The target is the sulfur carrier protein ThiS from Vibrionaceae.

Target sequence: MSTIALMVNDKAMDVPPGISLHALLEQLAMPLQATAVAVNEEIVSRPSWETTVLSDGDRIALFQAIAGG

Starting nanobody (VHH): QVQLQESGGGLVQAGGSLRLSCAASGTTSGILIMGWYRQAPGKEREFVAAITSGGSTEYADSVKGRFTISRDNAKNTVYLQMNSLKPEDTAVYYCAVDLIRRPSGSTKQYWGQGTQVTVSS

Predicted complex (target, then binder):
């Protein structure tokens, strides 16, 4: 099948297998310079976002400036 | 559920230093990420620095080499050591934390009230 499941903060998301962290953040329209990201409780530094491939069940915590509406 | 108490802001001359603190209280088991944002007048809130419970860190490019984030997990307190301050660092600095909920692994973010930092030339 064509999707993997992630937990992004408090929401489950289905995304294509092999998606990079960078691609996920772009799909979420994150202001990349204003976001810090942890995958499975470890920060992934910005230079590694394009090479970090996400897997089914990964937990993504976004530390971001957008406080909601 | 979580209350954040910021301190350490103030007025300082360019080239000077300040140390910000933020203590978390309430339901504090599961604090995964602690960090800082800032908002200057007329600008959007921007990321400054973050640190995880395991000690991994990230910094905004504009503060790398000048600011150092640290945390004391036993006290649920995050610190921001700000050196070589510039007028453009003038902003309200906000503490923020991401609380992880188990077993789901979901996170929720909480914000402090902000502390003013003013850097004069």
């Amino acid at each position: 099948m064509s999707t993997i499941a992630l937990m992004v903060n408090d929401k489950a998301m289905d995304v294509p297998p092999g998606i990079s962290l960078h691609a996920l953040l772009e799909q979420l329209a994150m202001p990349l310079q204003a976001t810090a990201v942890a995958v499975n409780e470890e920060i992934v530094s910005r230079p590694s976002w394009e090479t970090t491939v996400l897997s089914d069940g990964d937990r993504i915590a976004l530390f971001q400036a957008i406080a909601g509406g | 559920q979580v209350q954040l108490q910021e301190s350490g802001g103030g007025l300082v001359q360019a080239g000077g230093s300040l140390r910000l603190s933020c203590a978390a209280s309430g339901t504090t088991s599961g604090i995964l990420i602690m960090g800082w944002y800032r908002q200057a007048p007329g600008k959007e809130r921007e990321f400054v620095a973050a640190i995880t419970s395991g000690g991994s860190t990230e910094y905004a490019d504009s503060v790398k080499g000048r600011f150092t984030i640290s945390r004391d997990n036993a006290k649920n307190t995050v610190y921001l050591q700000m050196n070589s301050l510039k007028p453009e660092d003038t902003a309200v600095y906000y503490c923020a934390v991401d609380l992880i909920r188990r077993p789901s692994g979901s996170t929720k973010q909480y914000w402090g009230q902000g502390t003013q930092v003013t850097v004069s030339s």

Nothing here has been measured: the structures and all effects on binding are a model's predictions.

## S56N in CDR2

The first mutant, S56N, comes out far behind the starting design in the prediction. The binder's S56 hydrogen-bonds to the backbone of target I43, whereas with asparagine the model cannot place the nanobody reliably. A bond to backbone needs a particular reach and angle, which the longer side chain may fail to supply.

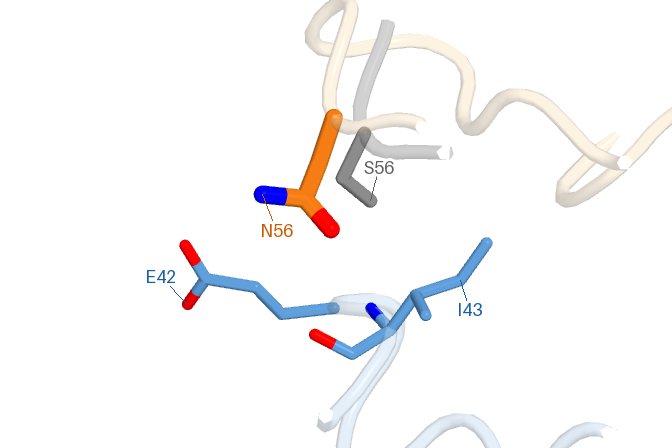
S56N beside target E42 and I43, with the old side chain in gray, the new one in orange and target residues in blue. The close-ups each come from a single predicted structure, whose polar contacts are dashed; the text counts only contacts that most of the models share.

## A96T in CDR3

With A96T, predicted binding is greatly reduced from that of the starting design. The binder's A96 rests against the ring of target F63, and the mutant has no dependable docked structure. Threonine adds both a branch and a hydroxyl, so it may be too bulky or too polar for this spot.

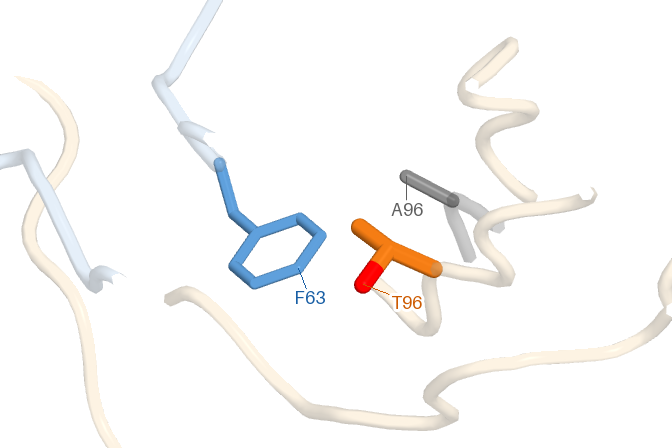
A96T shown with target F63.

## S106D in CDR3

S106D is a predicted loss against the starting design. The original serine lies against target M7 and D10. The mutant's placement is uncertain, but repulsion between the new carboxylate and target D10 is a plausible cause.

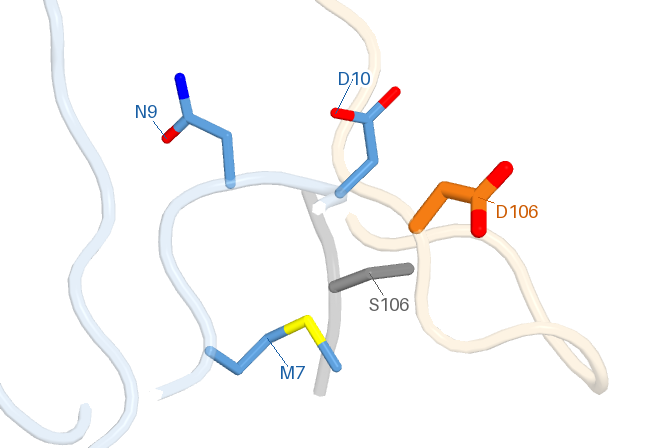
S106D laid onto the earlier design's pose, with target M7, N9 and D10.

## S104I in CDR3

The modelled interface deteriorates with S104I, so the starting design remains the current lead. The binder's S104 only grazes target M7 and R59, and the isoleucine mutant settles into no clear binding mode. Such light contacts do not explain the loss.

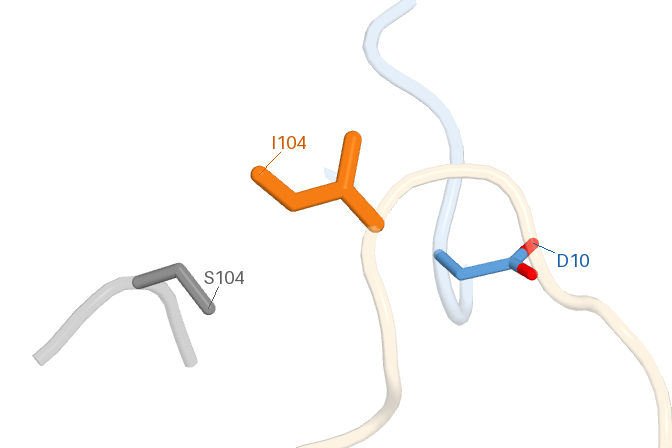
S104I superposed on the earlier design's pose, with target D10.

## S56T in CDR2

S56T brings a large predicted loss. The model again finds no convincing complex once the serine bonded to the backbone of target I43 is replaced. Threonine retains a hydroxyl, which suggests that the small, unbranched shape of serine matters as well.

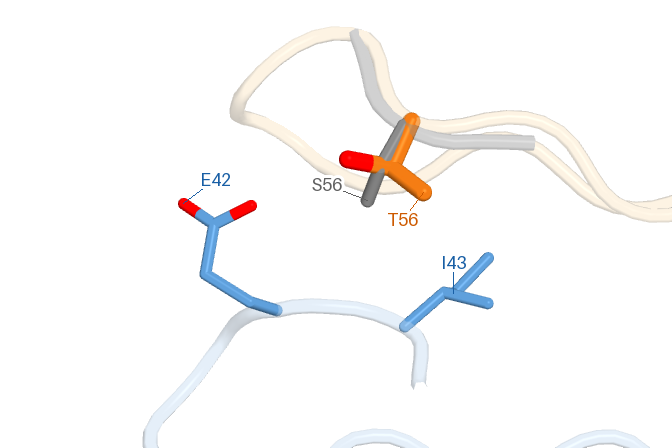
S56T placed on the earlier design's pose, near target E42 and I43.

## T52S in CDR2

Predicted binding is improved by T52S, and this mutant becomes the current lead. Serine sits against target I43 just as threonine does, while the binder's E58 loses its contact with that residue. No new contact accounts for the gain, though removing a methyl group may let CDR2 fit more comfortably around target I43.

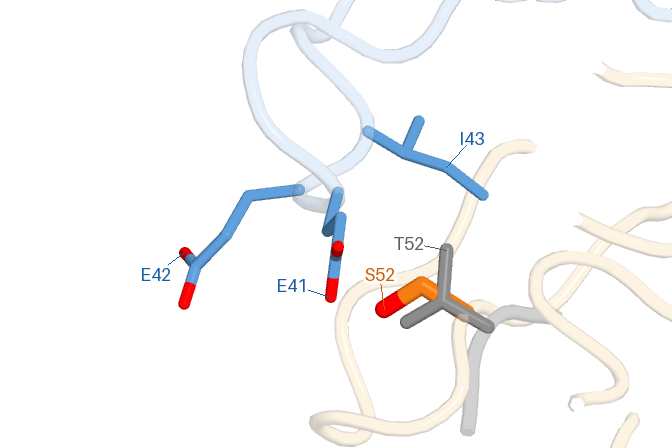
T52S with target E41, E42 and I43.

## D98L in CDR3

Added to T52S, D98L comes out ahead in the prediction and is carried forward. Both the old and new side chains only brush target A61, L62 and F63. The new contacts arise elsewhere in CDR3: binder S104 hydrogen-bonds through its backbone to target R59, and binder Q109 meets target F63 and bonds to the backbone of target Q64. Removing a charge beside a nonpolar patch may allow the loop to settle closer.

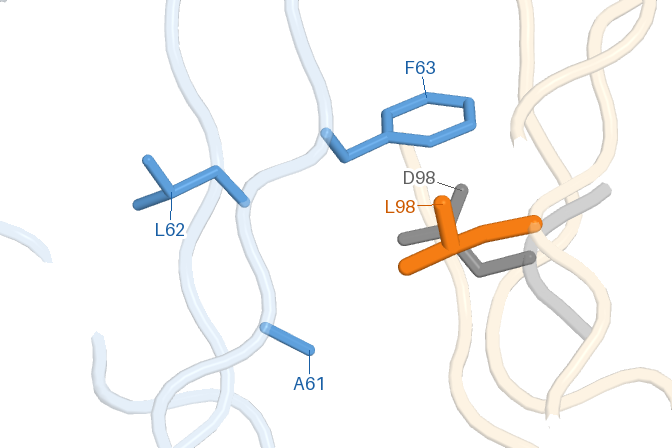
D98L next to target A61, L62 and F63.

## L32K in CDR1

L32K reduces predicted binding relative to the current lead, T52S/D98L. Lysine preserves the leucine's contact with target E41 and adds a salt bridge to it. Elsewhere, binder L98 gains contact with target F63, but binder T107 trades its hydrogen bond to target N9 for simple packing. The new ion pair may not repay that lost bond and the cost of taking water away from charged groups.

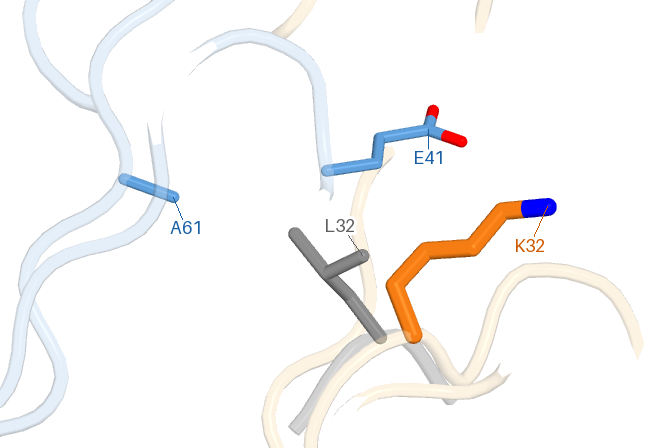
L32K with target E41 and A61.

## S56N on the T52S/D98L background

Made on the current lead, S56N comes out behind in the prediction. Asparagine still lies against target I43 but lacks the serine's hydrogen bond to its backbone. Binder I100 also gains contact with target E41, and binder S106 loses contact with target D10. The missing hydrogen bond is the likeliest cause, consistent with the earlier replacements at this position.

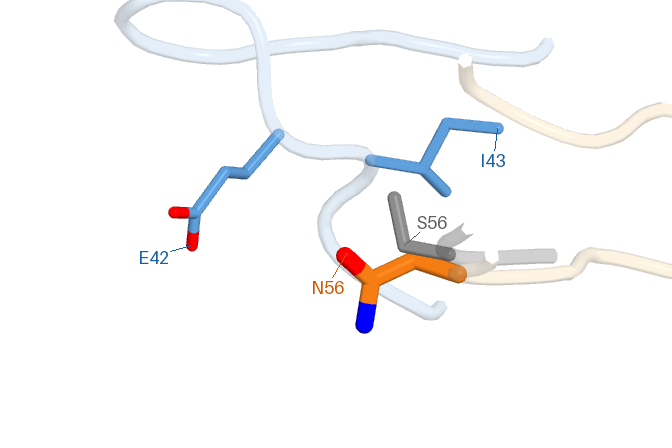
S56N alongside target E42 and I43.

## S52Y in CDR2

The modelled interface deteriorates sharply with S52Y. Serine fits against target I43, while the tyrosine mutant cannot be docked with any certainty. Since serine is also preferred to threonine here, there is probably too little room for an aromatic ring.

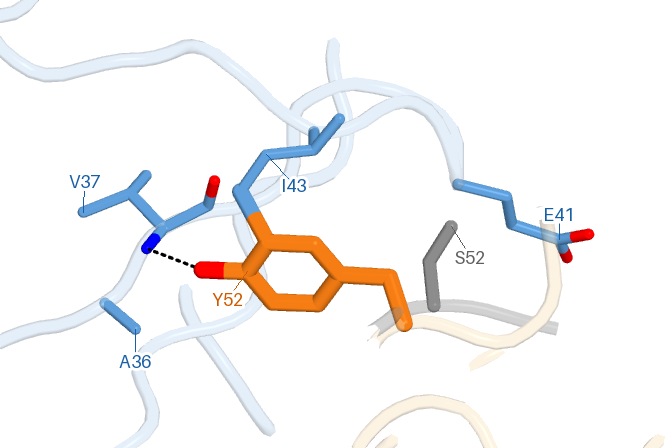
S52Y among target A36, V37, E41 and I43.

## S106I in CDR3

Predicted binding is essentially unchanged by S106I, and the current lead keeps its serine. Either side chain rests against target D10. Tolerance of isoleucine suggests that the earlier loss with aspartate reflects charge more than size, although the two mutants have different backgrounds.

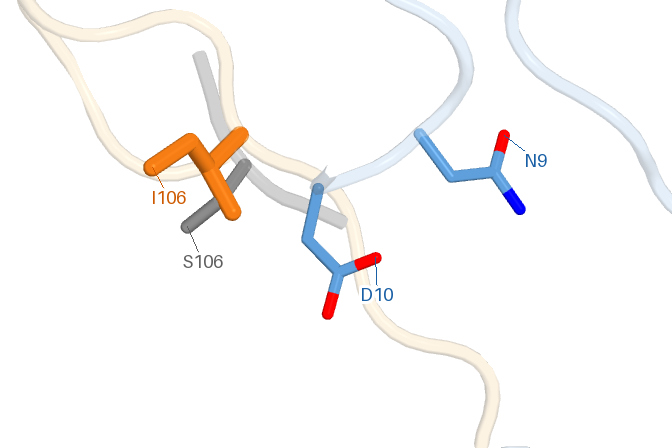
S106I near target N9 and D10.

## I51V in CDR2

I51V finishes about level with the current lead in the prediction and is not kept. Isoleucine and valine both make only marginal contact with target I43, so the shortening takes little from the interface. Binder S106 loses its contact with target D10, apparently at little cost.

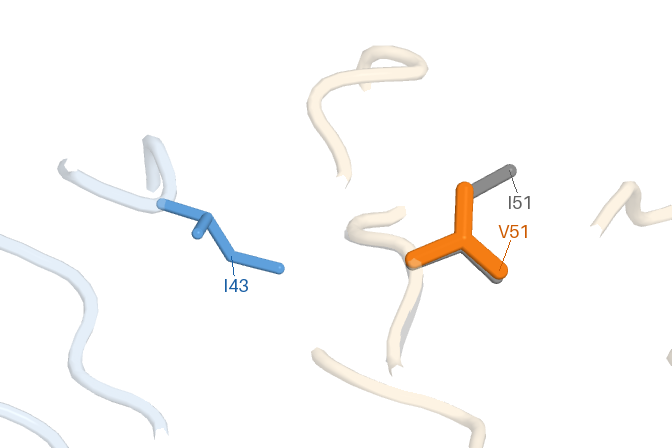
I51V shown with target I43.

## S52D in CDR2

S52D gives neither a clear predicted gain nor a loss, so serine stays. Aspartate keeps the packing against target I43 and adds a hydrogen bond to its backbone, while binder S56 gives up both its bond and its packing there. Binder I100 also picks up contact with target E41. One CDR2 residue seems to take over the job of another, leaving the balance even.

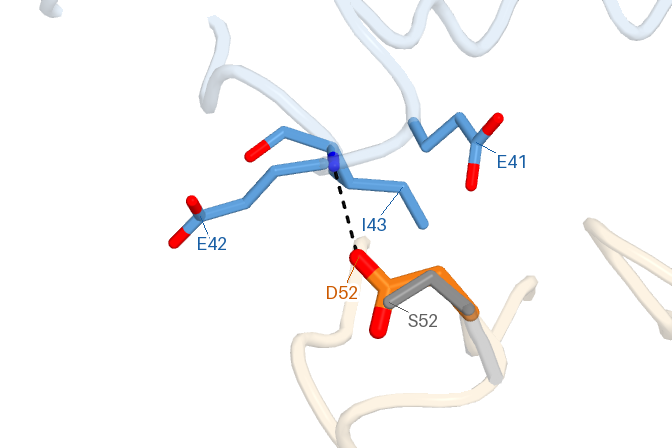
S52D beside target E41, E42 and I43.

## L32T in CDR1

With L32T, predicted binding is reduced. Leucine leans on target E41, which the shorter threonine hardly reaches. In the binder's CDR3, S104 and T107 lose their hydrogen bonds to target R59 and N9, S106 leaves target D10, and R102 comes near the like charge of target R59. New packing by binder L98 on target F63 and binder T107 on target N9 does not appear to compensate. The leucine may help hold CDR3 in position against the target.

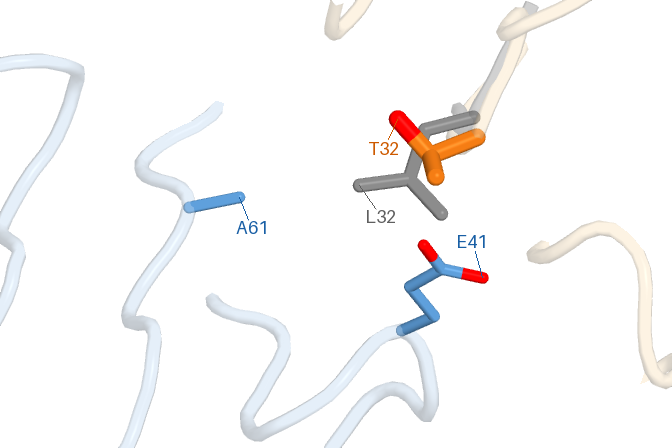
L32T near target E41 and A61.

## I33N in CDR1

I33N falls far behind the current lead in the prediction. The binder's I33 is one of the nonpolar side chains around target F63, and the asparagine mutant yields no trustworthy arrangement of the two proteins. A polar amide is probably a poor substitute for hydrocarbon against that ring.

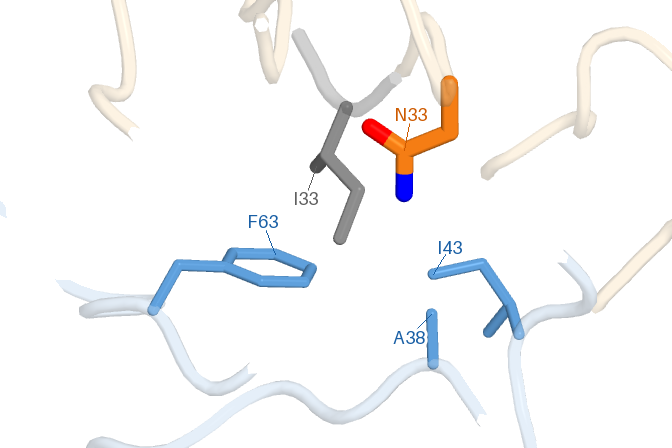
I33N with target A38, I43 and F63.

## E58D in CDR2

The modelled interface improves with E58D, which joins T52S and D98L in the current lead. Like glutamate, aspartate contacts target S45 and R46, hydrogen-bonds to the R46 backbone and forms a salt bridge with its side chain. The additions lie elsewhere, as binder I33 now meets target I43 and binder L98 meets target F63. Making the same polar contacts with a shorter side chain may draw the nonpolar surfaces together.

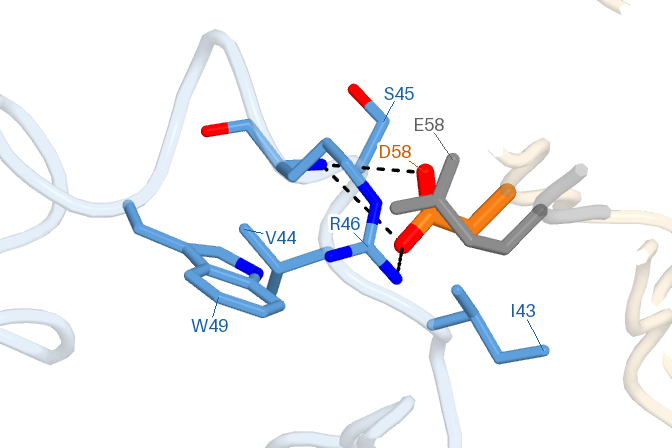
E58D among target I43, V44, S45, R46 and W49.

## L32N in CDR1

L32N is a predicted loss against T52S/D98L/E58D. Asparagine keeps only a glancing contact with target E41, and the hydrogen bond from binder T107 to target N9 gives way to packing. That bond also disappears with lysine and threonine at position 32, which points to an indirect role for leucine in seating CDR3.

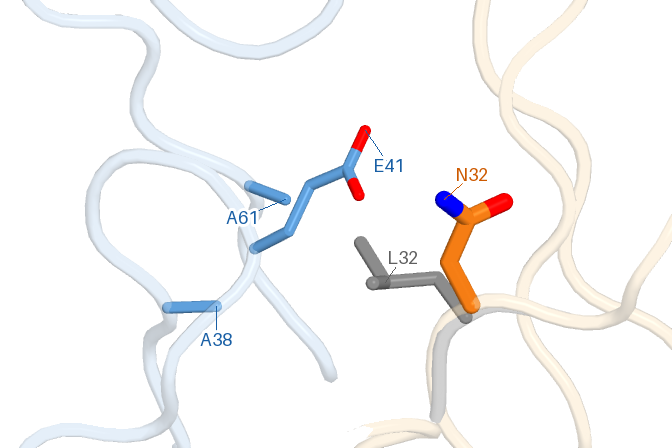
L32N alongside target A38, E41 and A61.

## The resulting design

The best design overall is T52S/D98L/E58D. Its predicted binding is greatly improved over the start, and its interface is modelled with confidence.

Final sequence: QVQLQESGGGLVQAGGSLRLSCAASGTTSGILIMGWYRQAPGKEREFVAAISSGGSTDYADSVKGRFTISRDNAKNTVYLQMNSLKPEDTAVYYCAVLLIRRPSGSTKQYWGQGTQVTVSS

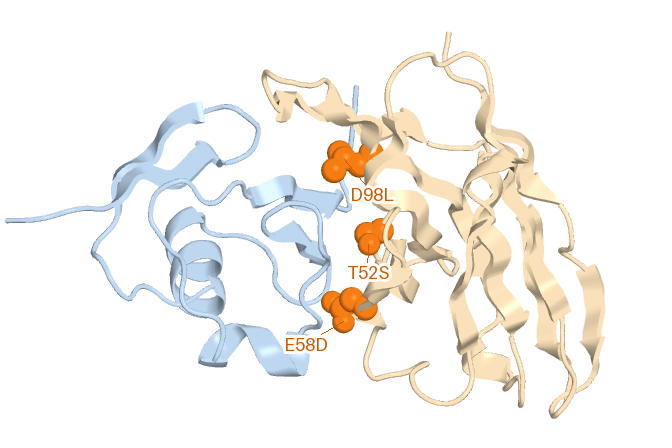
The whole final complex, with the target in pale blue, the binder in pale orange and the side chains of T52S/D98L/E58D as orange spheres.

## What ThiS wants from a binder

The predictions favor a largely nonpolar surround for target F63, which lies on a strand. The binder supplies it through I33, Y37, F47, A50, A96, L98 and Q109, with Y37 and Q109 also bonding to nearby target backbone and W111 covering target A65. At binder positions 33, 96 and 98, the nonpolar residue is preferred to the polar or charged alternative tried.

Along target I43 to R46, the model favors short polar side chains in CDR2. These are serine or aspartate at 52, serine at 56 to bond with the I43 backbone, and aspartate at 58 to pair with R46. At target E41, the favored design has binder L32 for packing and R102 for a salt bridge, while binder S104 and T107 hold hydrogen bonds to target R59 and N9.

The predictions argue against a large ring at binder position 52, asparagine or threonine at 56, asparagine at 33, threonine at 96, isoleucine at 104 and aspartate at 106. They also disfavor polar or charged replacements for binder L32, even one that adds a salt bridge.